The starting design is an antibody Fv directed against a bacterial type II toxin-antitoxin system toxin of the RelE/ParE family. It sits on a largely helical face of the target. All structures and binding effects described here come from computing and evaluating modelled interfaces, and none is measured.

Target sequence: MIAIAKQEIFSRNLNVAKKYPVNLTQQAQKDLEQIFDYIAGDSVNNATNFILQLEKKVYALEDFPDRNPLIPENEFFGTDYRHLIYKKYRVVYRIAEKNVFVLRIFHGAKLLNL

Starting design: VH: QVQLQESGPGLVKPSETLSLTCTVSGFSIKNNNWHWVRQAPGKGLEWLGVIKANDSTDYNTPFTSRLTISVDTSKNQFSLKLSSVTAADTAVYYCAREFLLALSHWGQGTLVTVSS VL: EIVLTQSPDFQSVTPKEKVTITCRASQSVGENLHWYQQKPDQSPKLLIKHVSMLLSGIPSRFSGSGSGTDFTLTINSLEAEDAATYYCQQSVSAPWTFGQGTKLEIK

Folding the sequences together gives this model.
């Protein structure tokens, strides 16, 4: 019975951890390209490596997207957006209808503009 | 939006030089890697080469002696020259932008026919 | 040079069926394996980059999986508009190479 219960819990956790499709908005895609262009002024190789790592973090949101903190701006916008931070960049997203929608990707020193 | 447009003669005589230009709009050509790819009629895609942001080039092995890729930043263009062409060089030629090691944006393609 | 071999070369498919296209590399390409769609008389279009990252605007019925040398493109419920030739491509080393292509047609 213990082994069956462990399997049921594991199967339930796998279902809870079910992949959420990650969707970048057109603006989030433009944000990535602008960050690339900024870094590529110094080095295309560094820009490529940085954006590839950032994208990996973004697409990893398919797993457990509700583990990241809610953004403080939600209080003023009346929203339930979350963010992850990679280096000095914020990735702002929402979870809706079992999907992740990436809204903005920008340097943390900037104000969020929705 | 990023757009790429190939231009150049559609007909080239054997032994002459095929010369094409890709005009980039909506985006700066600087600090990027730019590729040429071709497709013979009814055939698959063949990678020709790349010019990188540091002006270095890599060419596919069969083309190393005949191919030159160059950039003109003042015109926001990059170019292809393929010397000593034969009928085997008849193809649709595409320019493409590299983003994150994938070919993210492609021109519409231009057919070049090598014929007497 | 890294050779990419696709299977099948050609497939005639009924709408709403699941389609699977494979790409096998002659040596490891890591995650630097990409998929393109080319419709007749059109330029190739990047569908999926880095094995499984679906490009913006690409329908969710498309997915990619695999690692190392063995990769799969899946269309879970084929639509008539998906009739095209599909290419895998590696960018781990020059020369960059494409698979020979897989042509899908609608029955």

Binder residues carry the prefix H: (heavy chain) or L: (light chain), and target residues have none. Numbering is sequential along each chain.

CDR-H3 lays H:Phe99 against Glu33 and Phe36, and H:Leu100 against Phe36, Thr48, Ile51 and Leu52, while H:Arg97 forms a salt bridge with Glu33. H:Asn31 rests on Ala40. The light chain pairs L:Glu31 with Lys56 and L:Lys49 with Glu55. In CDR-L2, L:His50 meets Leu52, L:Met53 lies across Glu55, Lys56 and Tyr59, and L:Leu54 and L:Ser56 hydrogen-bond to Tyr59 and Leu24, respectively.

Each trial is compared with the parent sequence, the best-ranked variant up to that point. Mutations are carried forward only where stated.

## Trial 1

In CDR-H1, H:asparagine 32, which grazes Phe36 and Val44, is mutated to tyrosine. In our computational screen, this is predicted to strengthen binding, and it is carried forward. The tyrosine lies against Phe36 and hydrogen-bonds to Asp37. A ring tipped with a hydroxyl probably suits these adjacent aromatic and acidic residues.

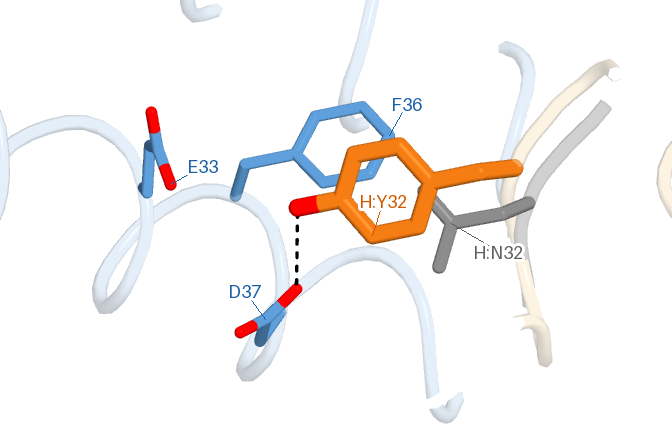
H:asparagine 32 to tyrosine beside Glu33, Phe36 and Asp37, with the old side chain gray, the new one orange and target residues blue. Dashes in these pictures mark polar contacts in a single prediction; the text goes by what most predictions agree on, which may be fewer bonds.

## Trial 2

This trial combines H:asparagine 31 to valine with H:tyrosine 32 to valine. In the parent sequence, the asparagine touches Ala40 and Val44, and the tyrosine engages Phe36 and Asp37. Model output for the pair indicates greatly impaired binding. The valines keep only Ala40 and Phe36, and L:Met53 leaves Lys56. New contacts, including those of H:Phe27 and H:Arg97 with Asp37, do not compensate. Losing the tyrosine's hydrogen bond may contribute, but the two mutations cannot be separated.

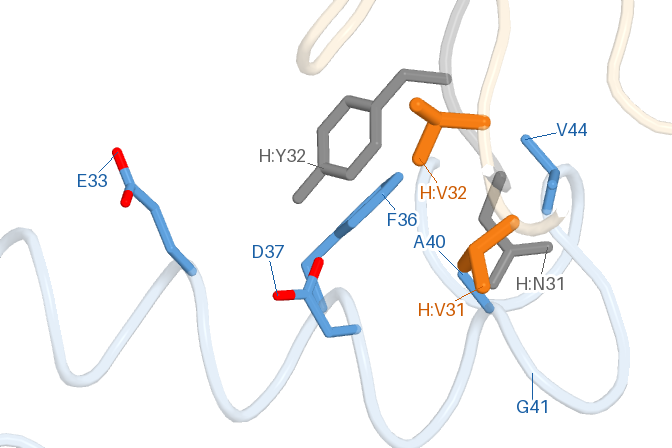
H:asparagine 31 to valine and H:tyrosine 32 to valine, with Phe36, Asp37, Ala40 and Val44.

## Trial 3

L:histidine 50, which rests on Leu52, is mutated to tryptophan. As a result, predicted affinity decreases. Tryptophan meets the same leucine and gains no other partner, so the contacts do not explain the loss.

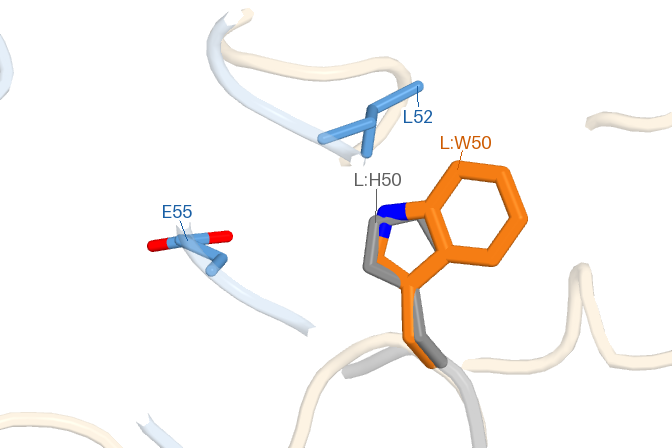
L:histidine 50 to tryptophan, with Leu52 and Glu55.

## Trial 4

The mutation H:tyrosine 32 to phenylalanine alters the residue that touches Phe36 and hydrogen-bonds to Asp37. The screen predicts weaker binding. The binder shifts on the target, the phenylalanine finds no consistent partner, and H:Asn31 loses Val44. Because only the hydroxyl is removed, its bond to Asp37 probably helps hold the ring in place.

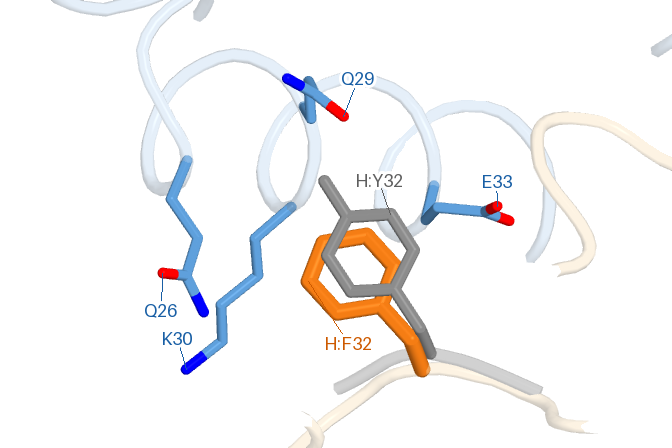
H:tyrosine 32 to phenylalanine, with the old binder superimposed on the new pose and Gln26, Gln29, Lys30 and Glu33 drawn.

## Trial 5

H:leucine 100, which in the parent sequence contacts Ile51, Leu52 and Glu55, is mutated to valine. The model reports greatly improved binding, and the mutation is carried forward. Valine keeps Ile51 and Leu52 without reaching Glu55, while H:Phe99 gains Ile51 and L:Ser56 settles against Leu24. The shorter hydrophobic side chain may let the surrounding loops seat more closely.

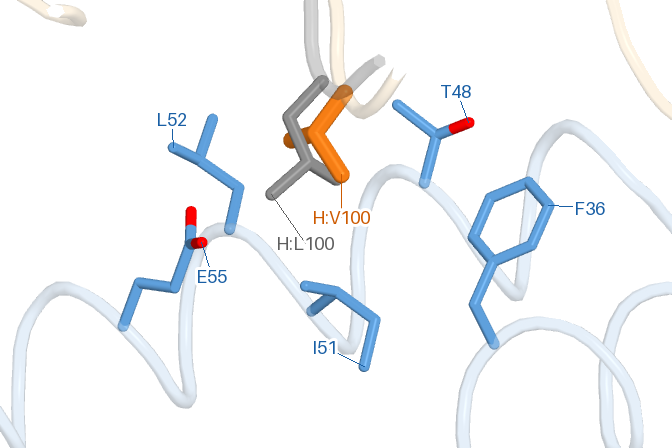
H:leucine 100 to valine, with Phe36, Thr48, Ile51, Leu52 and Glu55.

## Trial 6

H:arginine 97, the salt-bridge partner of Glu33, is mutated to tryptophan. Computed affinity falls sharply as a result. The variant cannot be placed reliably on the target, so its contacts are unknown. Loss of the charge pair, together with a bulky ring at the base of CDR-H3, is a plausible cause.

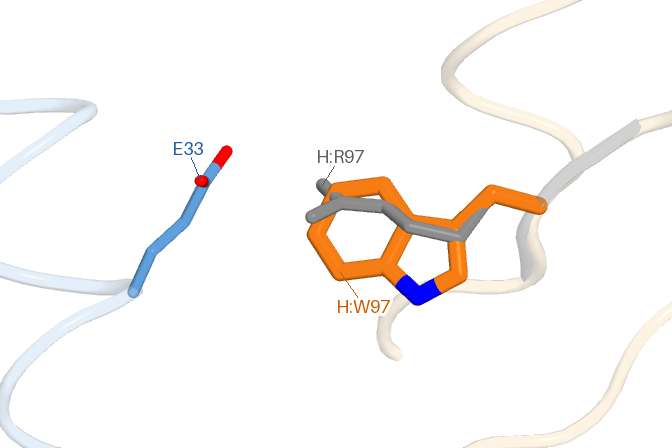
H:arginine 97 to tryptophan near Glu33, with the variant superimposed on the earlier design's pose.

## Trial 7

In CDR-L3, L:valine 92, which has no regular contact with the target, is mutated to asparagine. In our screen, this is predicted to leave binding essentially unchanged. Asparagine also stays clear of the target, which probably explains why its polarity matters little.

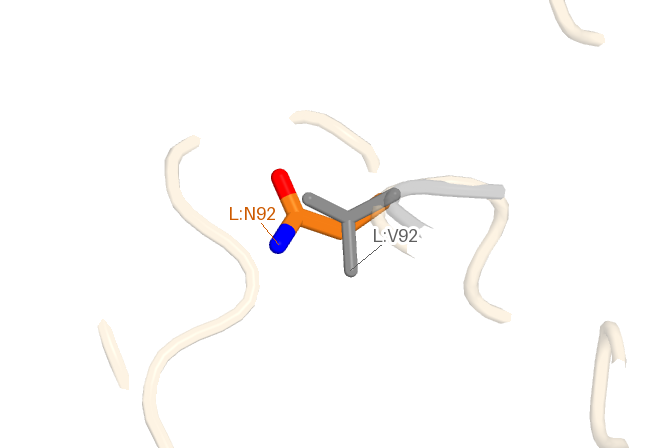
L:valine 92 to asparagine, with no target residue near enough to draw.

## Trial 8

L:leucine 54, whose backbone hydrogen-bonds to Tyr59, is mutated to phenylalanine. Model output shows binding about unaltered. The backbone bond persists, and the ring reaches Pro21, Val22 and Asn23. Covering this additional surface appears to bring little net benefit.

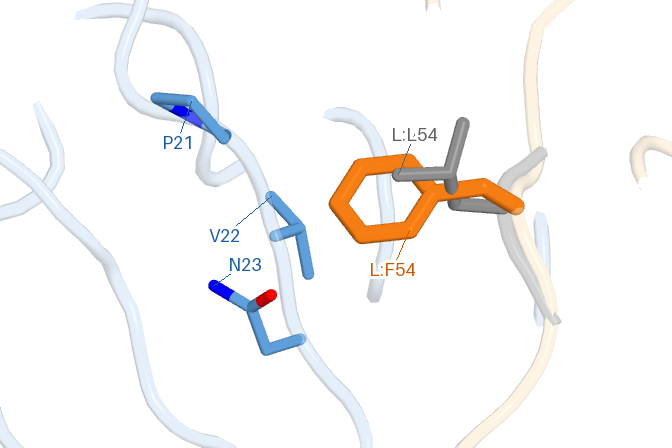
L:leucine 54 to phenylalanine, with Pro21, Val22 and Asn23.

## Trial 9

In CDR-H3, H:serine 104, which lacks a consistent target partner, is mutated to leucine. With this change, predicted affinity holds. Leucine brushes Gln29 and Glu33, and H:Phe99 picks up Leu32. Such glancing contact between a nonpolar side chain and polar residues is probably worth little.

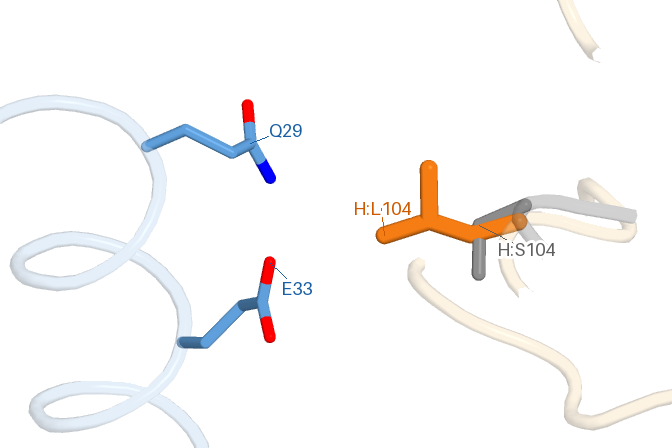
H:serine 104 to leucine, with Gln29 and Glu33.

## Trial 10

This trial pairs H:aspartate 55 to glycine with L:leucine 54 to serine. The aspartate, in CDR-H2, does not engage the target, and the leucine bonds to Tyr59 through its backbone. The screen predicts about the same binding. Glycine adds no contact, and serine preserves the bond. A main-chain interaction would explain why leucine, phenylalanine and serine serve similarly here.

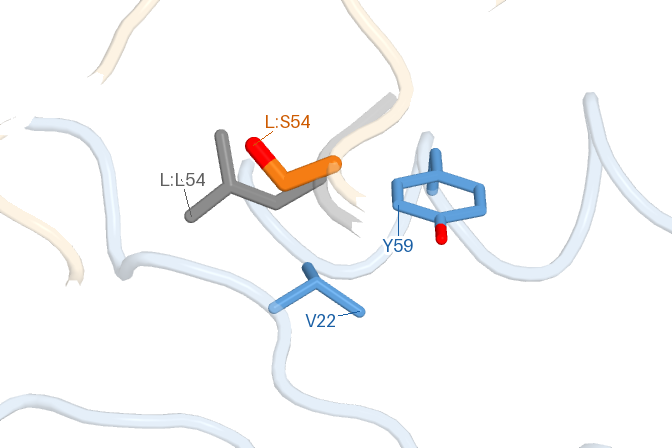
L:leucine 54 to serine, with Val22 and Tyr59.

## Trial 11

H:phenylalanine 99, which lies against Glu33, Phe36 and Ile51, is mutated to arginine. The model returns severely impaired binding. Arginine retains only Glu33. Although H:Val100 gains Phe36, the H:Arg97 salt bridge breaks, H:Asn31 leaves Ala40 and L:Met53 leaves Lys56. A flexible, charged side chain is probably a poor match for this hydrophobic patch, and it may compete with H:Arg97 for Glu33.

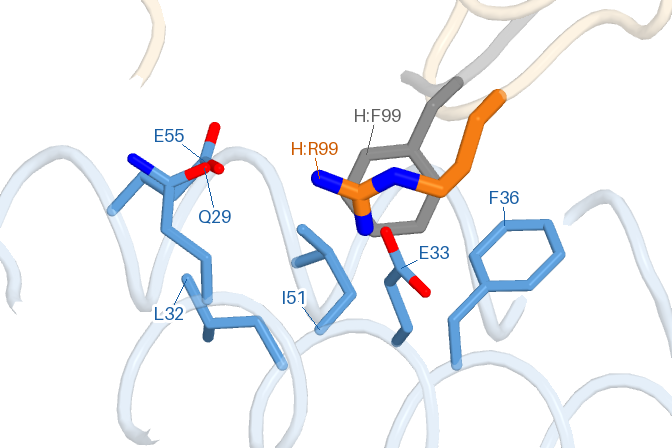
H:phenylalanine 99 to arginine, with Leu32, Glu33, Phe36 and Ile51.

## Trial 12

The mutations are L:leucine 55 to glutamine and L:valine 92 to asparagine. Neither original residue contacts the target consistently. As a result of the pair, predicted affinity increases, and both are carried forward. L:Gln55 lightly touches Tyr59, while L:Asn92 remains out of contact. The asparagine alone is neutral in trial 7, so the glutamine is the likelier contributor, although its faint contact does not fully explain the gain.

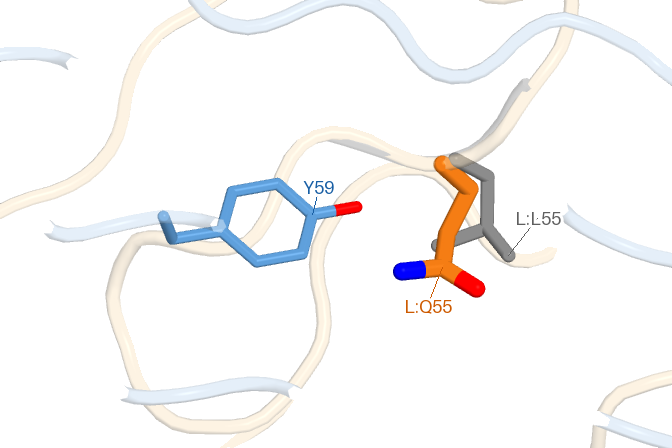
L:leucine 55 to glutamine, with Tyr59.

## Trial 13

This trial combines L:glutamate 31 to glutamine with L:methionine 53 to leucine. The glutamate, in CDR-L1, forms a salt bridge with Lys56, and the methionine spans Glu55, Lys56 and Tyr59. In our computational screen, the pair is predicted to weaken binding. Glutamine disengages from the target, and leucine keeps only Tyr59. The missing charge, the shorter reach of leucine, or both could be responsible.

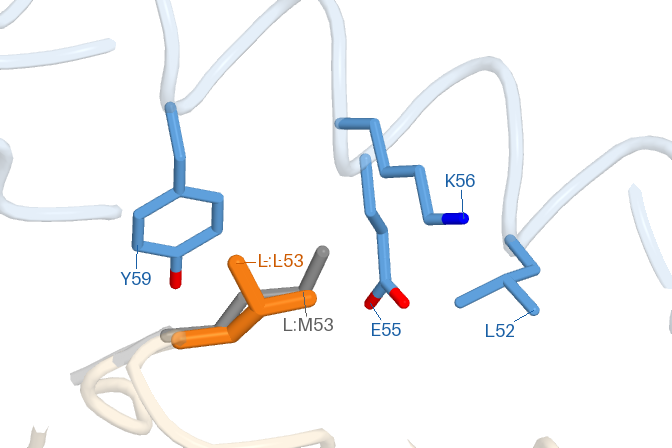
L:methionine 53 to leucine, with Leu52, Glu55, Lys56 and Tyr59.

## Trial 14

H:valine 100, seated on Ile51 and Leu52, is mutated to histidine. Model output indicates strongly impaired binding. Histidine keeps both contacts and hydrogen-bonds to Glu55, and H:Asn31 gains Val44, but L:His50 loses Leu52. The larger, polar ring may crowd the site at a cost the new bond cannot repay. This would also fit the ranking of valine above leucine.

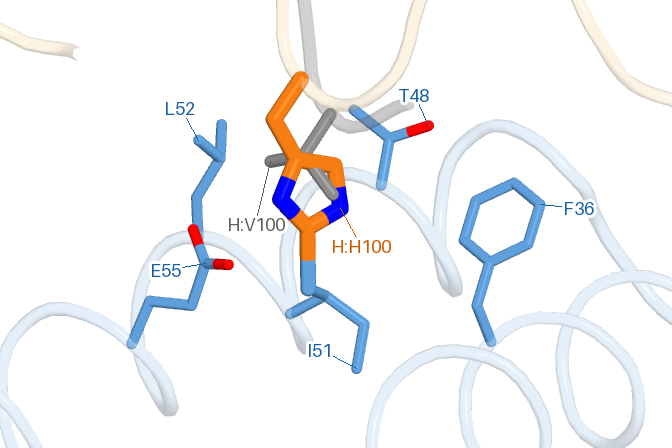
H:valine 100 to histidine, with Phe36, Thr48, Ile51, Leu52 and Glu55.

## Trial 15

H:arginine 97, which pairs with Glu33, is mutated to glutamate. Modelled affinity decreases as a result. The salt bridge disappears, and glutamate finds no other partner on the target. Taken with the tryptophan variant, this suggests that the position benefits from a positive charge facing Glu33.

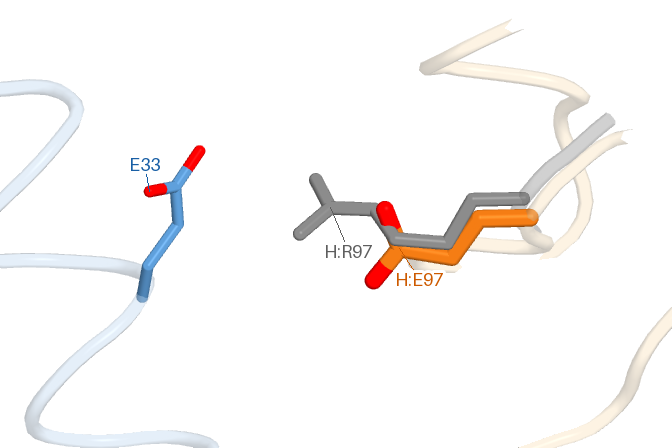
H:arginine 97 to glutamate, with Glu33.

## Trial 16

The mutations are H:phenylalanine 99 to valine and L:glutamate 31 to arginine. The phenylalanine contacts Glu33, Phe36 and Ile51, and the glutamate pairs with Lys56. The screen predicts much weaker binding. Neither new residue holds a target contact. H:Val100 gains Phe36, but H:Arg97 loses its salt bridge and L:Met53 parts from Lys56. Removing the ring and placing a positive charge near Lys56 may both be costly, but their shares are unresolved.

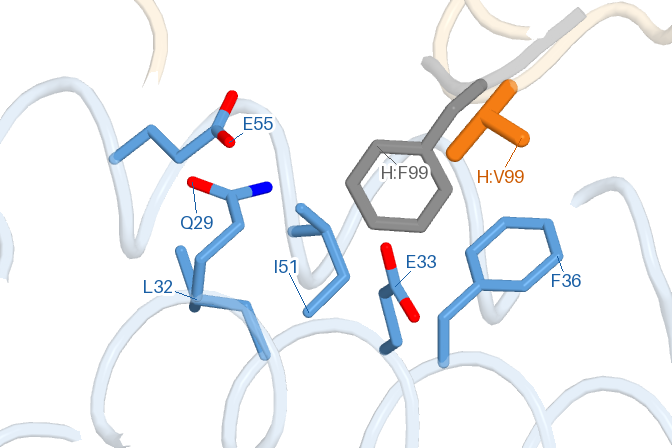
H:phenylalanine 99 to valine, with Leu32, Glu33, Phe36 and Ile51.

## Trial 17

In CDR-H3, H:histidine 105, which only skims Glu33, is mutated to lysine. The model reports essentially unaltered binding. Lysine forms no lasting contact, while H:Phe27 gains Asp37 and H:Phe99 gains Leu32. A positive charge near Glu33 seems to offer little when no salt bridge forms.

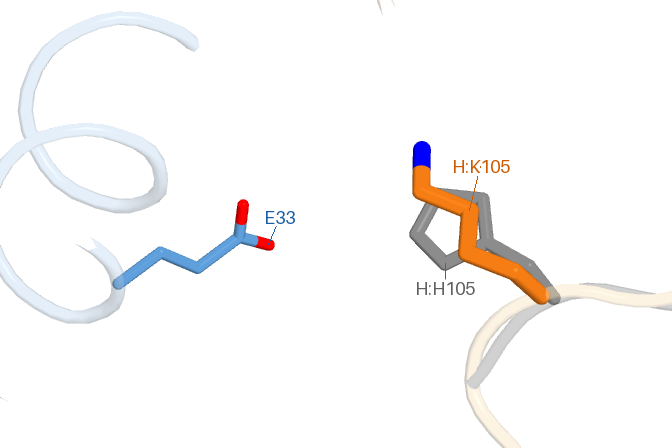
H:histidine 105 to lysine, with Glu33.

## Trial 18

In the framework, L:lysine 49, which forms a salt bridge with Glu55, is mutated to tyrosine. As a result, expected affinity decreases. Tyrosine lies against Glu55 and hydrogen-bonds to it, but this neutral interaction apparently does not replace the charge pair.

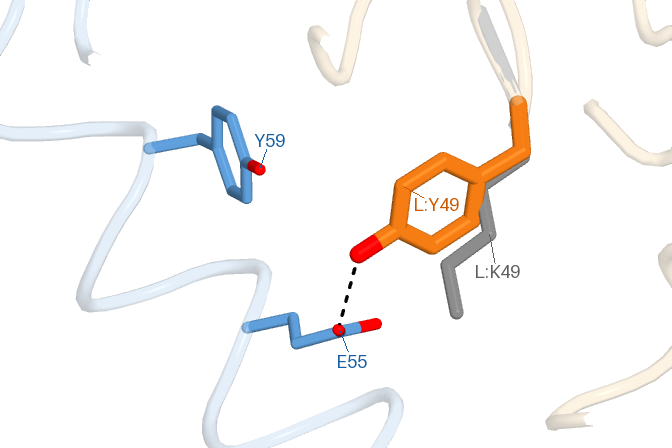
L:lysine 49 to tyrosine, with Glu55 and Tyr59.

## Final design

The highest-ranked variant is that of trial 12. It carries H:asparagine 32 to tyrosine, H:leucine 100 to valine, L:leucine 55 to glutamine and L:valine 92 to asparagine. Its predicted binding is far stronger than that of the starting design, and its interface is modelled with confidence.

Final sequence: VH: QVQLQESGPGLVKPSETLSLTCTVSGFSIKNYNWHWVRQAPGKGLEWLGVIKANDSTDYNTPFTSRLTISVDTSKNQFSLKLSSVTAADTAVYYCAREFVLALSHWGQGTLVTVSS VL: EIVLTQSPDFQSVTPKEKVTITCRASQSVGENLHWYQQKPDQSPKLLIKHVSMLQSGIPSRFSGSGSGTDFTLTINSLEAEDAATYYCQQSNSAPWTFGQGTKLEIK

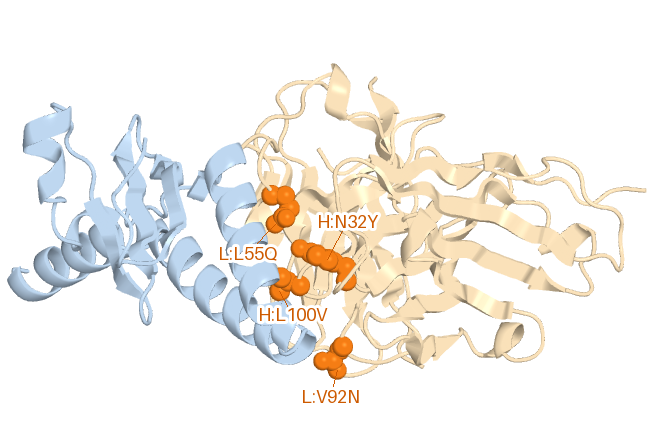
The whole final complex, with the target pale blue, the binder pale orange and side chains that differ from the start as orange spheres.

## What the target favors

The predictions favor a closely fitted hydrophobic center over Phe36, Ile51 and Leu52, supplied by the aromatic ring of H:Phe99 and the compact, nonpolar side chain of H:Val100. Beside it, H:Tyr32 offers a ring to Phe36 and a hydroxyl to Asp37. Around this center they favor complementary charges, with H:Arg97 facing Glu33 and L:Lys49 facing Glu55. L:Glu31 opposite Lys56 and the long, flexible L:Met53 also appear worth keeping, although both are varied only in double mutants. Glutamine is the probable preference at L:55.

The changes predicted to be unfavorable are larger side chains at H:100 or L:50, arginine in place of the H:99 ring, removal of the H:32 hydroxyl, and loss or reversal of the salt-bridging charges. Positions H:55, H:104, H:105, L:54 and L:92 tolerate the substitutions tried. Overall, the models reward fit at the hydrophobic center and intact charge pairs more than added contact at the edge.